Researcher: The target is a CARD domain-containing protein from Testudinoidea, possibly just one domain of it: FRHSLTILLNPAGSGGKGQQPEPSDSATGKEEEHFVDRYRVQLIERTTPVEPILDLLHGTVLDNEQYQTIRSGSTSQEKMRKLYQLMPSWNKKCKDQFYEALKAKNRFLIEDLEGN

The starting design is a 93-residue minibinder: SPPLSPEELARLKRQERYFNMVNELMEDLLRRAAQYHNGQISLRETLRQVLRIERRAQRLFRLAADFPSVRRSVRLVFEFVDMAKEIIYAQMN

In silico complex, binder last:
């Protein structure tokens, strides 16, 4: 977001977009908690609207019955709670798809949680 | 789990409304920046719109007195408004 705002308001001559190489230092094989598990409480509280995210997950992560059940929630928090009730059955690939859907539809929340 | 009380439901609906308003402020900020970038509005009009977004954020901050997580998100709006103002003022002299 910050990057986009800077580019849009200052189109002339803003230079220097180097991506730094990632450090490759994974020292231990300890499993790290997934972003969507780590921020469960904040994502339930703050994610709105939820339907566009569900639409991206429909047919891949969510079958049609799950999709319709989650959509039946009366608030965004209720929809998110219903979605999280399925999460113990998800592998990392499903959680990654949910993270990408959140990032696509609620970029500002995700950037805030990531510390940008 | 037990259903939400009417009071709990009303509080969650208010919080949802406030987070929707935060999202609208952030979307509007990008939209006005894009309009300026595309030559649809002047730099001065862009500043006017950024200042309107700031006033809406200030009002939302007061409305959300009992919602600390909403207030934290509104502070992010203030940071981006301040950044937008700095960039705009630098182009004005």
């Amino acid at each position: 977001f910050r990057h986009s705002l800077t580019i849009l308001l200052n189109p002339a001559g803003s230079g220097g977009k180097g991506q730094q190489p990632e450090p490759s230092d994974s020292a231990t094989g300890k499993e790290e908690e997934h972003f969507v598990d780590r921020y469960r409480v904040q994502l339930i509280e703050r994610t709105t609207p939820v339907e566009p995210i569900l639409d991206l997950l429909h047919g891949t992560v969510l079958d049609n019955e799950q999709y319709q059940t989650i959509r039946s929630g009366s608030t965004s928090q209720e929809k998110m709670r219903k979605l999280y009730q399925l999460m113990p059955s998800w592998n990392k690939k499903c959680k990654d798809q949910f993270y990408e859907a959140l990032k696509a539809k609620n970029r500002f929340l995700i950037e805030d949680l990531e510390g940008n | 789990s037990p259903p939400l009380s009417p009071e709990e439901l009303a509080r969650l609906k208010r919080q949802e409304r406030y987070f929707n308003m935060v999202n609208e402020l952030m979307e509007d900020l990008l939209r006005r920046a894009a309009q300026y970038h595309n030559g649809q509005i002047s730099l001065r009009e862009t500043l006017r719109q950024v200042l309107r977004i700031e006033r809406r954020a200030q009002r939302l901050f007061r409305l959300a007195a009992d919602f600390p997580s909403v207030r934290r998100s509104v502070r992010l709006v203030f940071e981006f408004v301040d950044m937008a103002k700095e960039i705009i003022y630098a182009q004005m002299n």

Where do they meet?

Modeller: All structures and binding effects here are computed, not measured. The binder uses helices 1 and 3. One end of the site is polar, around target E45, R46, T48 and T75 to R81. The other is largely hydrophobic, around target F1, L5, L8, L9 and F108.

Researcher: Is there any predicted binding penalty from L12E+S69E in the binder?

Modeller: None; it's a bonus, and this variant becomes the current lead. Binder L12 only rests against target Q77. Glutamate keeps that contact, hydrogen-bonds to target T75 and, through the backbone, Q77, and forms a salt bridge with target R81. Binder E69 gives up serine's hydrogen bond to target E45 and puts two negative charges close together, so E12 is the likelier source of the gain.

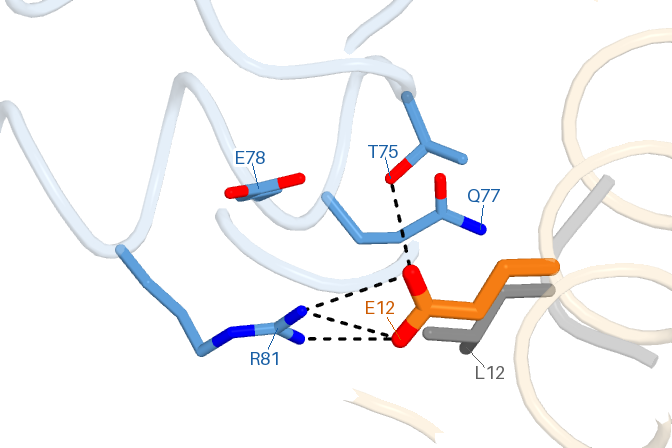
L12E beside target T75, Q77 and R81, with the old side chain gray, the new one orange and target residues blue. The close-ups each come from a single predicted structure, whose polar contacts are dashed; the description keeps to bonds found in a majority of the models.

Researcher: If E16Y+L76V were the only difference from the current lead, would predicted binding remain the same?

Modeller: No, it would fall sharply, with no reliable pose. In the lead, binder E16 hydrogen-bonds to both the side chain and backbone of target S76, while binder L76 lies against target F108 and D112. A bulky ring may not reproduce those bonds, and valine has less reach.

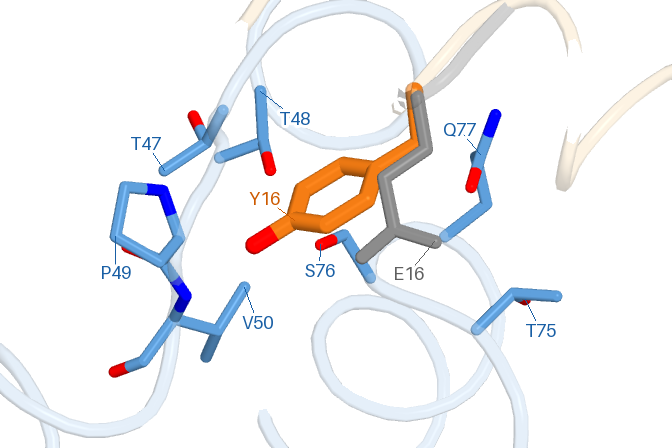
E16Y near target T75 and S76, overlaid on the earlier pose.

Researcher: True or false: Q15R+Q91K would boost predicted affinity.

Modeller: False; it drops steeply, and the binder cannot be placed with confidence. Binder Q15 normally hydrogen-bonds to target Q77, and binder Q91 to the backbone of target L9. Longer, positively charged side chains may suit those bonds poorly, though either replacement could be responsible.

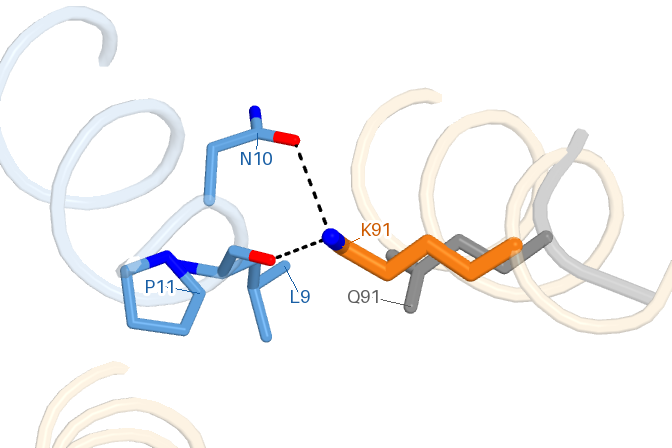
Q91K beside target L9, N10 and P11.

Researcher: Does F19I+F80L carry a penalty?

Modeller: Yes, modelled binding weakens. Binder I19 still meets target R46 and adds T48. Binder L80 keeps target F1, R2 and L5 but loses F108, and binder Q15 loses its bond to target Q77. Flat rings may fit these surfaces better than branched chains.

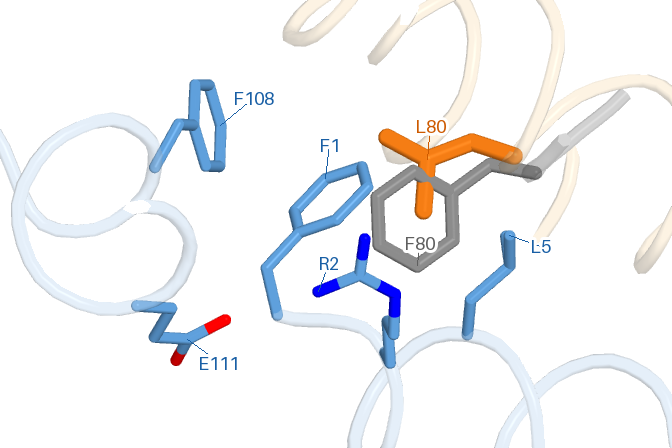
F80L among target F1, R2, L5 and F108.

Researcher: Would binding stay the same with N23F+L76Y?

Modeller: No, it is predicted to decrease greatly, and no dependable pose emerges. Binder N23 hydrogen-bonds to the backbone of target T48, which a phenylalanine side chain cannot do. Tyrosine at binder position 76 may also crowd target F108 and D112.

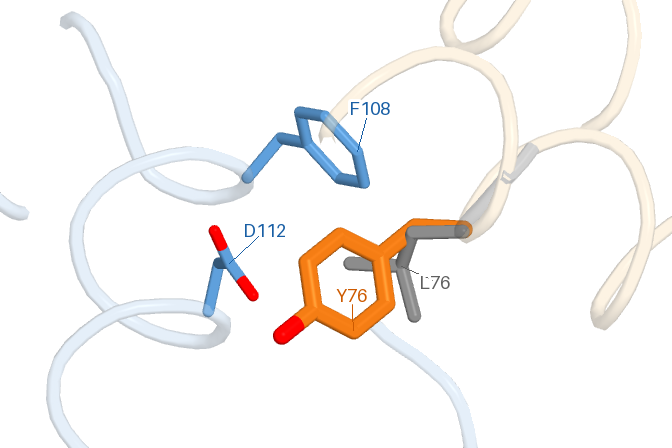
L76Y near target F108 and D112, overlaid on the earlier pose.

Researcher: True or false: L9N+E12D+Q15K would raise affinity.

Modeller: False; predicted affinity goes down. Binder position 9 only grazes target S74 and T75 either way. Binder D12 keeps the salt bridge to target R81 but loses the hydrogen bonds to T75 and Q77, and binder K15 loses glutamine's bond to target Q77. Those losses plausibly outweigh a new contact between binder K13 and target T75.

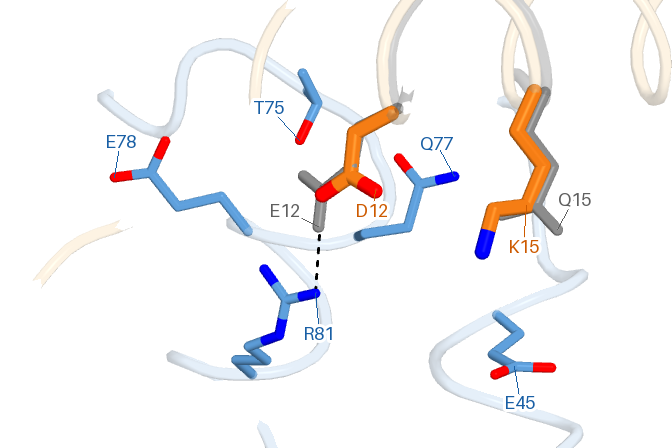
E12D and Q15K near target E45, T75, Q77 and R81.

Researcher: Any penalty from E16Y+N20R+F80N?

Modeller: Yes, a heavy predicted one, with the pose left uncertain. The variant replaces binder E16's link to target S76, binder N20's hydrogen-bonding amide beside target T48, and binder F80's ring against target F1, R2, L5 and F108. With both ends of the site altered, no single cause stands out.

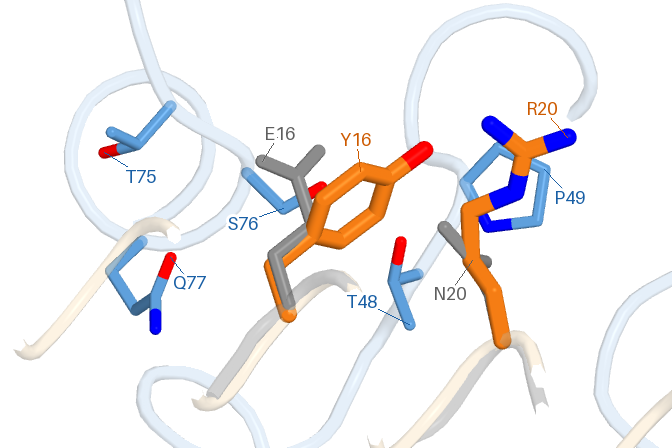
E16Y and N20R near target T48 and S76, overlaid on the earlier pose.

Researcher: Would K13N+A33Y+I87Y leave binding unchanged?

Modeller: No, computed binding falls a long way, and the placement is unreliable. Binder K13 hardly reaches the target. Binder A33 sits against target L8 and L9, however, and binder I87 against that same L9. Two tyrosines may be more than this space can hold.

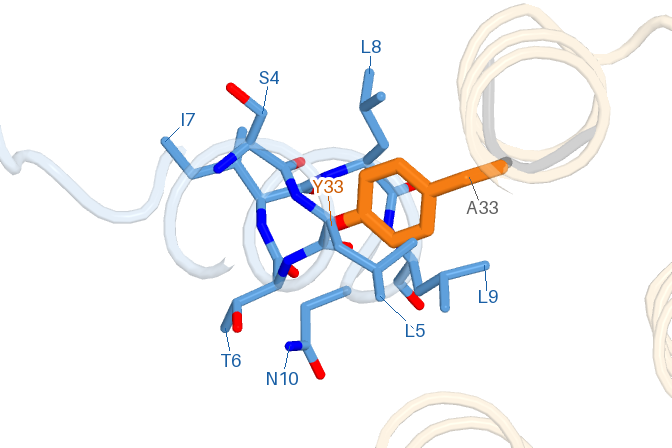
A33Y near target L8 and L9, overlaid on the earlier pose.

Researcher: True or false: L4A+F19M would strengthen binding.

Modeller: False; predicted binding is much weaker. The binder's loop residue L4 loses a faint contact with target R81, while binder M19 still lies against target R46. Binder Q15 switches its hydrogen bond from target Q77 to the E45 backbone, and binder L30 leaves target L5. These modest shifts don't readily explain so large a drop.

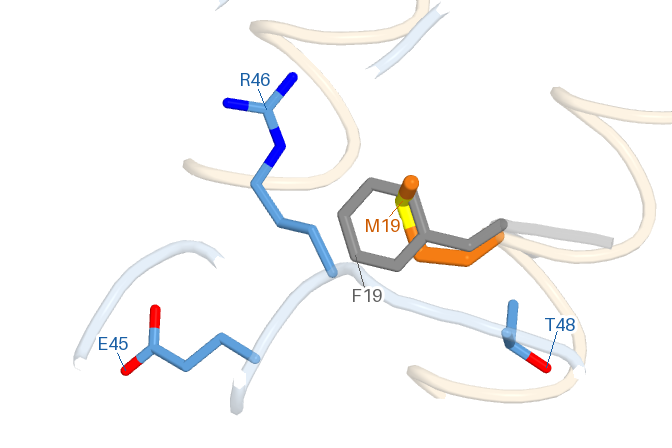
F19M beside target E45, R46 and T48.

Researcher: Is there a cost to E12D+E16L+F19P?

Modeller: Yes, a large predicted cost, and no trustworthy pose. Aspartate shortens the binder's reach toward target T75, and leucine's side chain cannot hydrogen-bond to target S76. Proline removes the ring against target R46 and may distort binder helix 1.

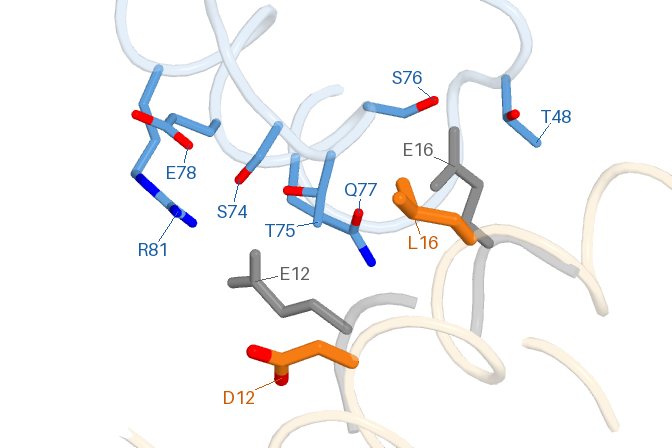
E12D and E16L near target T75, S76 and R81, overlaid on the earlier pose.

Researcher: With only F19Y+E79Q changed, would binding remain the same?

Modeller: No, it is predicted to increase greatly, making this the current lead. Binder Y19 keeps the ring against target R46 and adds packing and a hydrogen bond with target E45. Binder Q15 also settles against that glutamate, although binder S73 loses its bond to target R46. Binder position 79 goes from brushing target R2 to no stable contact, so tyrosine's hydroxyl is the more plausible contributor.

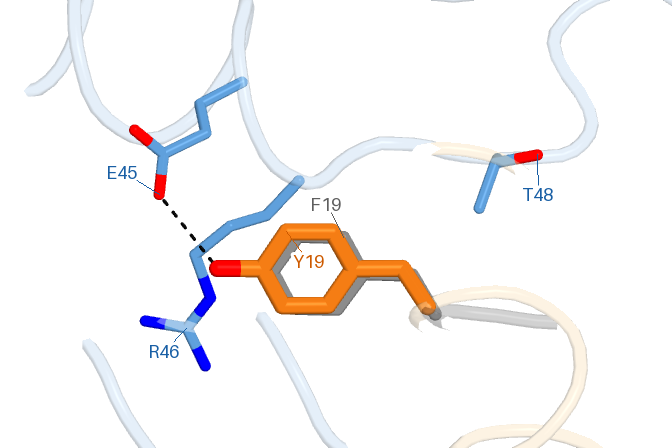
F19Y beside target E45, R46 and T48.

Researcher: True or false: Y19W+A34V would boost affinity.

Modeller: False; predicted affinity stays about level, so the lead keeps Y19. Binder W19 likewise packs against target E45 and R46 and hydrogen-bonds to E45, suggesting that either ring with a donor serves. Binder V34 gains contact with target L8 and binder Q15 bonds to target E45, while binder L30 loses target L5.

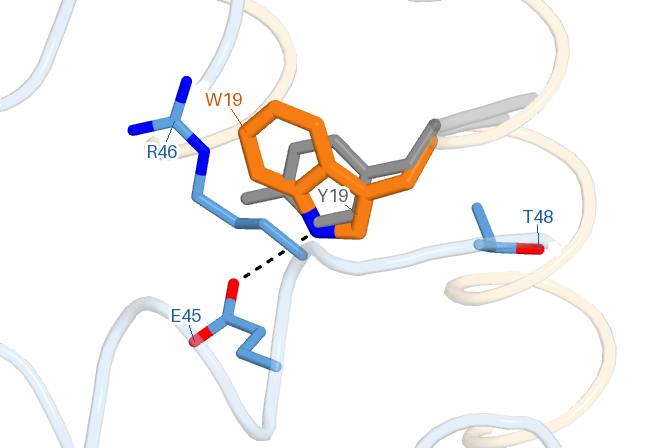
Y19W beside target E45, R46 and T48.

Researcher: Any penalty from L30I+H37N?

Modeller: Essentially none is predicted, and no bonus either, so the lead stands. Binder I30 loses leucine's packing with target F1 and L5, and binder N37 loses histidine's packing and hydrogen bond with target L8. Binder Y36 and Q91 also shed contacts. This edge of the interface seems forgiving.

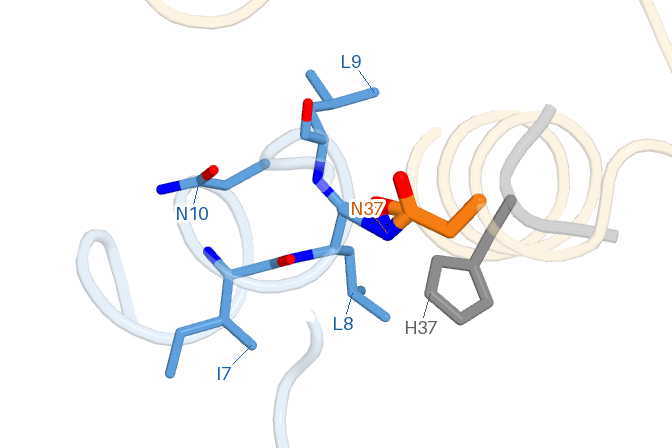
H37N beside target I7, L8, L9 and N10.

Researcher: Would binding hold steady with Y19F+H37R+E86R?

Modeller: No, modelled binding decreases. Binder F19 keeps target R46 but loses the hydrogen bond and packing with E45. Binder R37 stays against target L8 and bonds to the backbones of I7 and N10 instead, while binder position 86 has no lasting target contact. The missing hydroxyl is the likeliest cause, despite new hydrogen bonds from binder Q15 and S73.

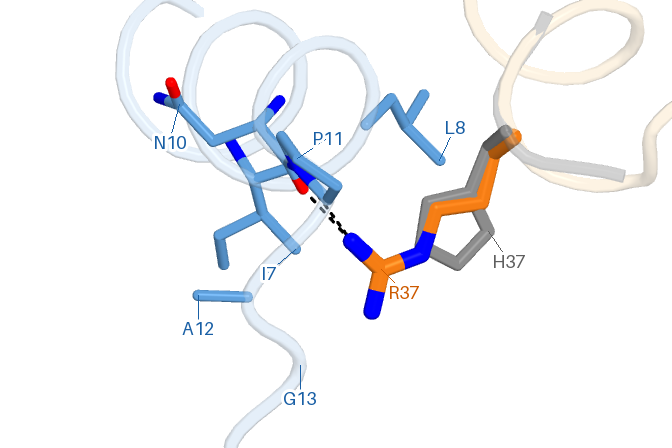
H37R beside target I7, L8 and N10.

Researcher: True or false: E12D+L76F would improve affinity.

Modeller: False; computed affinity falls markedly. Binder D12 retains target Q77 and the R81 salt bridge but no longer reaches T75, suggesting that length matters as well as charge. Binder F76 meets target F108 and D112 just as leucine does, so the contacts don't reveal any cost from its bulk.

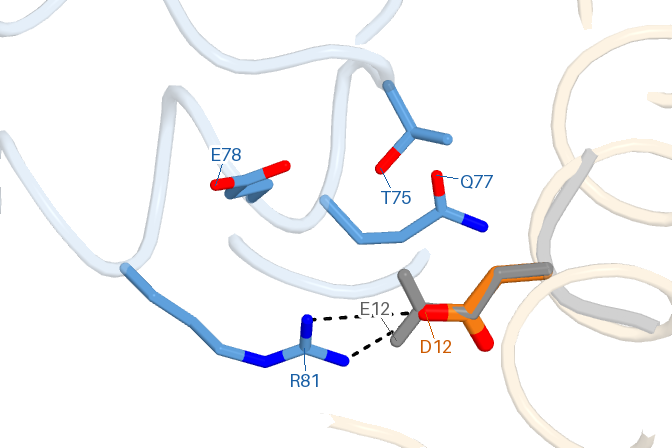
E12D beside target T75, Q77 and R81.

Researcher: Does E12L+F80Y bring a penalty?

Modeller: Yes, a large one in the prediction. Binder L12 keeps only packing against target Q77, giving up the hydrogen bonds and salt bridge. Binder E16 also loses its bond to the target S76 backbone, and binder Y19 its bond to target E45. Binder Y80 loses target F108, but the wider damage at the polar end suggests that E12 helps seat helix 1.

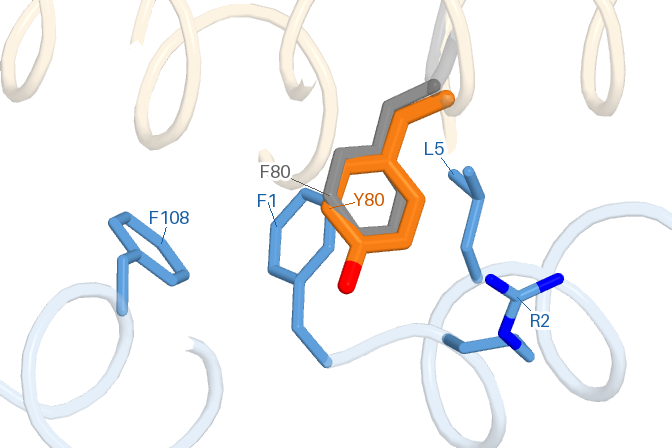
F80Y among target F1, R2, L5 and F108.

Researcher: If N20S+F80H+A84V were the only difference, would binding remain the same?

Modeller: No, predicted binding increases, and this becomes the current lead. Binder V84 packs against target L5 and L9, which alanine scarcely reaches. Binder S20 gives up asparagine's hydrogen bond to target T48, and binder H80 keeps target F1, R2 and L5 but not F108. Better hydrophobic filling by valine may explain the gain, though it isn't isolated. Losing F108 at position 80 is evidently tolerable here.

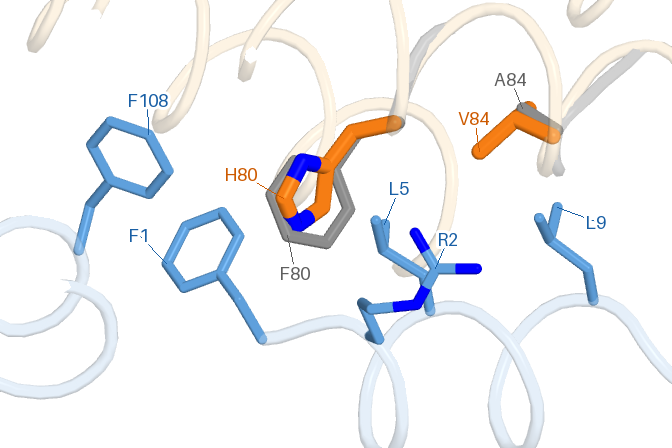
F80H and A84V beside target F1, R2, L5 and L9.

Researcher: True or false: L4M+E16Q+M26F would boost affinity.

Modeller: False; predicted affinity goes far down. Binder Q16 keeps the hydrogen bond to the backbone of target S76 but loses the one to its side chain, perhaps because an amide accepts less strongly than a carboxylate. Binder M4 stays peripheral. Binder F26 still meets target F1 and F108, but binder V22 loses that F108 contact and binder K13 leaves target T75, so the cost may be shared.

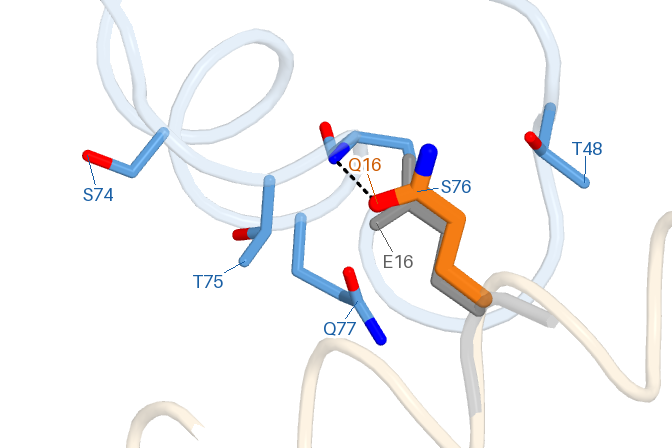
E16Q beside target T75, S76 and Q77.

Researcher: Any binding penalty from E16M+M83L?

Modeller: Yes, a severe predicted penalty, with no convincing pose. Methionine at binder position 16 lacks the carboxylate that engages target S76. Binder M83 lies against target R2 and L5, where branched leucine may fit differently.

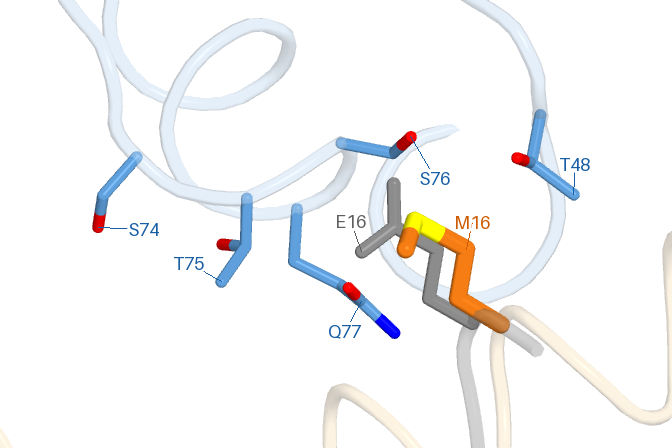
E16M beside target T75, S76 and Q77.

Researcher: Which design is best overall?

Modeller: The one carrying L12E+F19Y+N20S+S69E+E79Q+F80H+A84V. It is predicted to bind far better than the start, with a confidently modelled interface.

Its sequence is: SPPLSPEELAREKRQERYYSMVNELMEDLLRRAAQYHNGQISLRETLRQVLRIERRAQRLFRLAADFPEVRRSVRLVFQHVDMVKEIIYAQMN

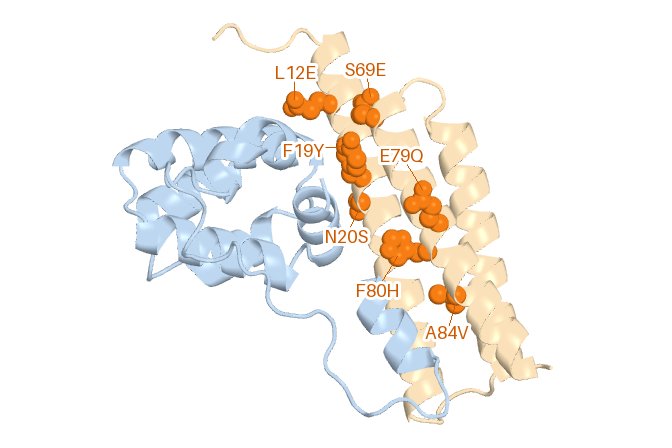
The final complex, with the target pale blue, the binder pale orange and side chains that differ from the start as orange spheres.

Researcher: What does this target want from a binder?

Modeller: At the polar end, the predictions favor glutamate at binder position 12, reaching target T75, Q77 and R81, and glutamate at 16, bonding to target S76. Binder position 19 suits tyrosine or tryptophan, lying against target R46 and donating a hydrogen bond to E45. Binder Q15 and N23 add bonds to target Q77 and T48.

At the hydrophobic end, they favor binder M26, L76 and M83 against target F1, L5 and F108, histidine or phenylalanine at binder position 80, and binder A33, V84 and I87 around target L9. Binder positions 30 and 37 appear more tolerant.

They disfavor shortening or neutralizing binder E12, replacing E16 or L76, removing the donor at 19, and putting large rings at 33 and 87. Every variant combines replacements, so each single-position preference remains an inference.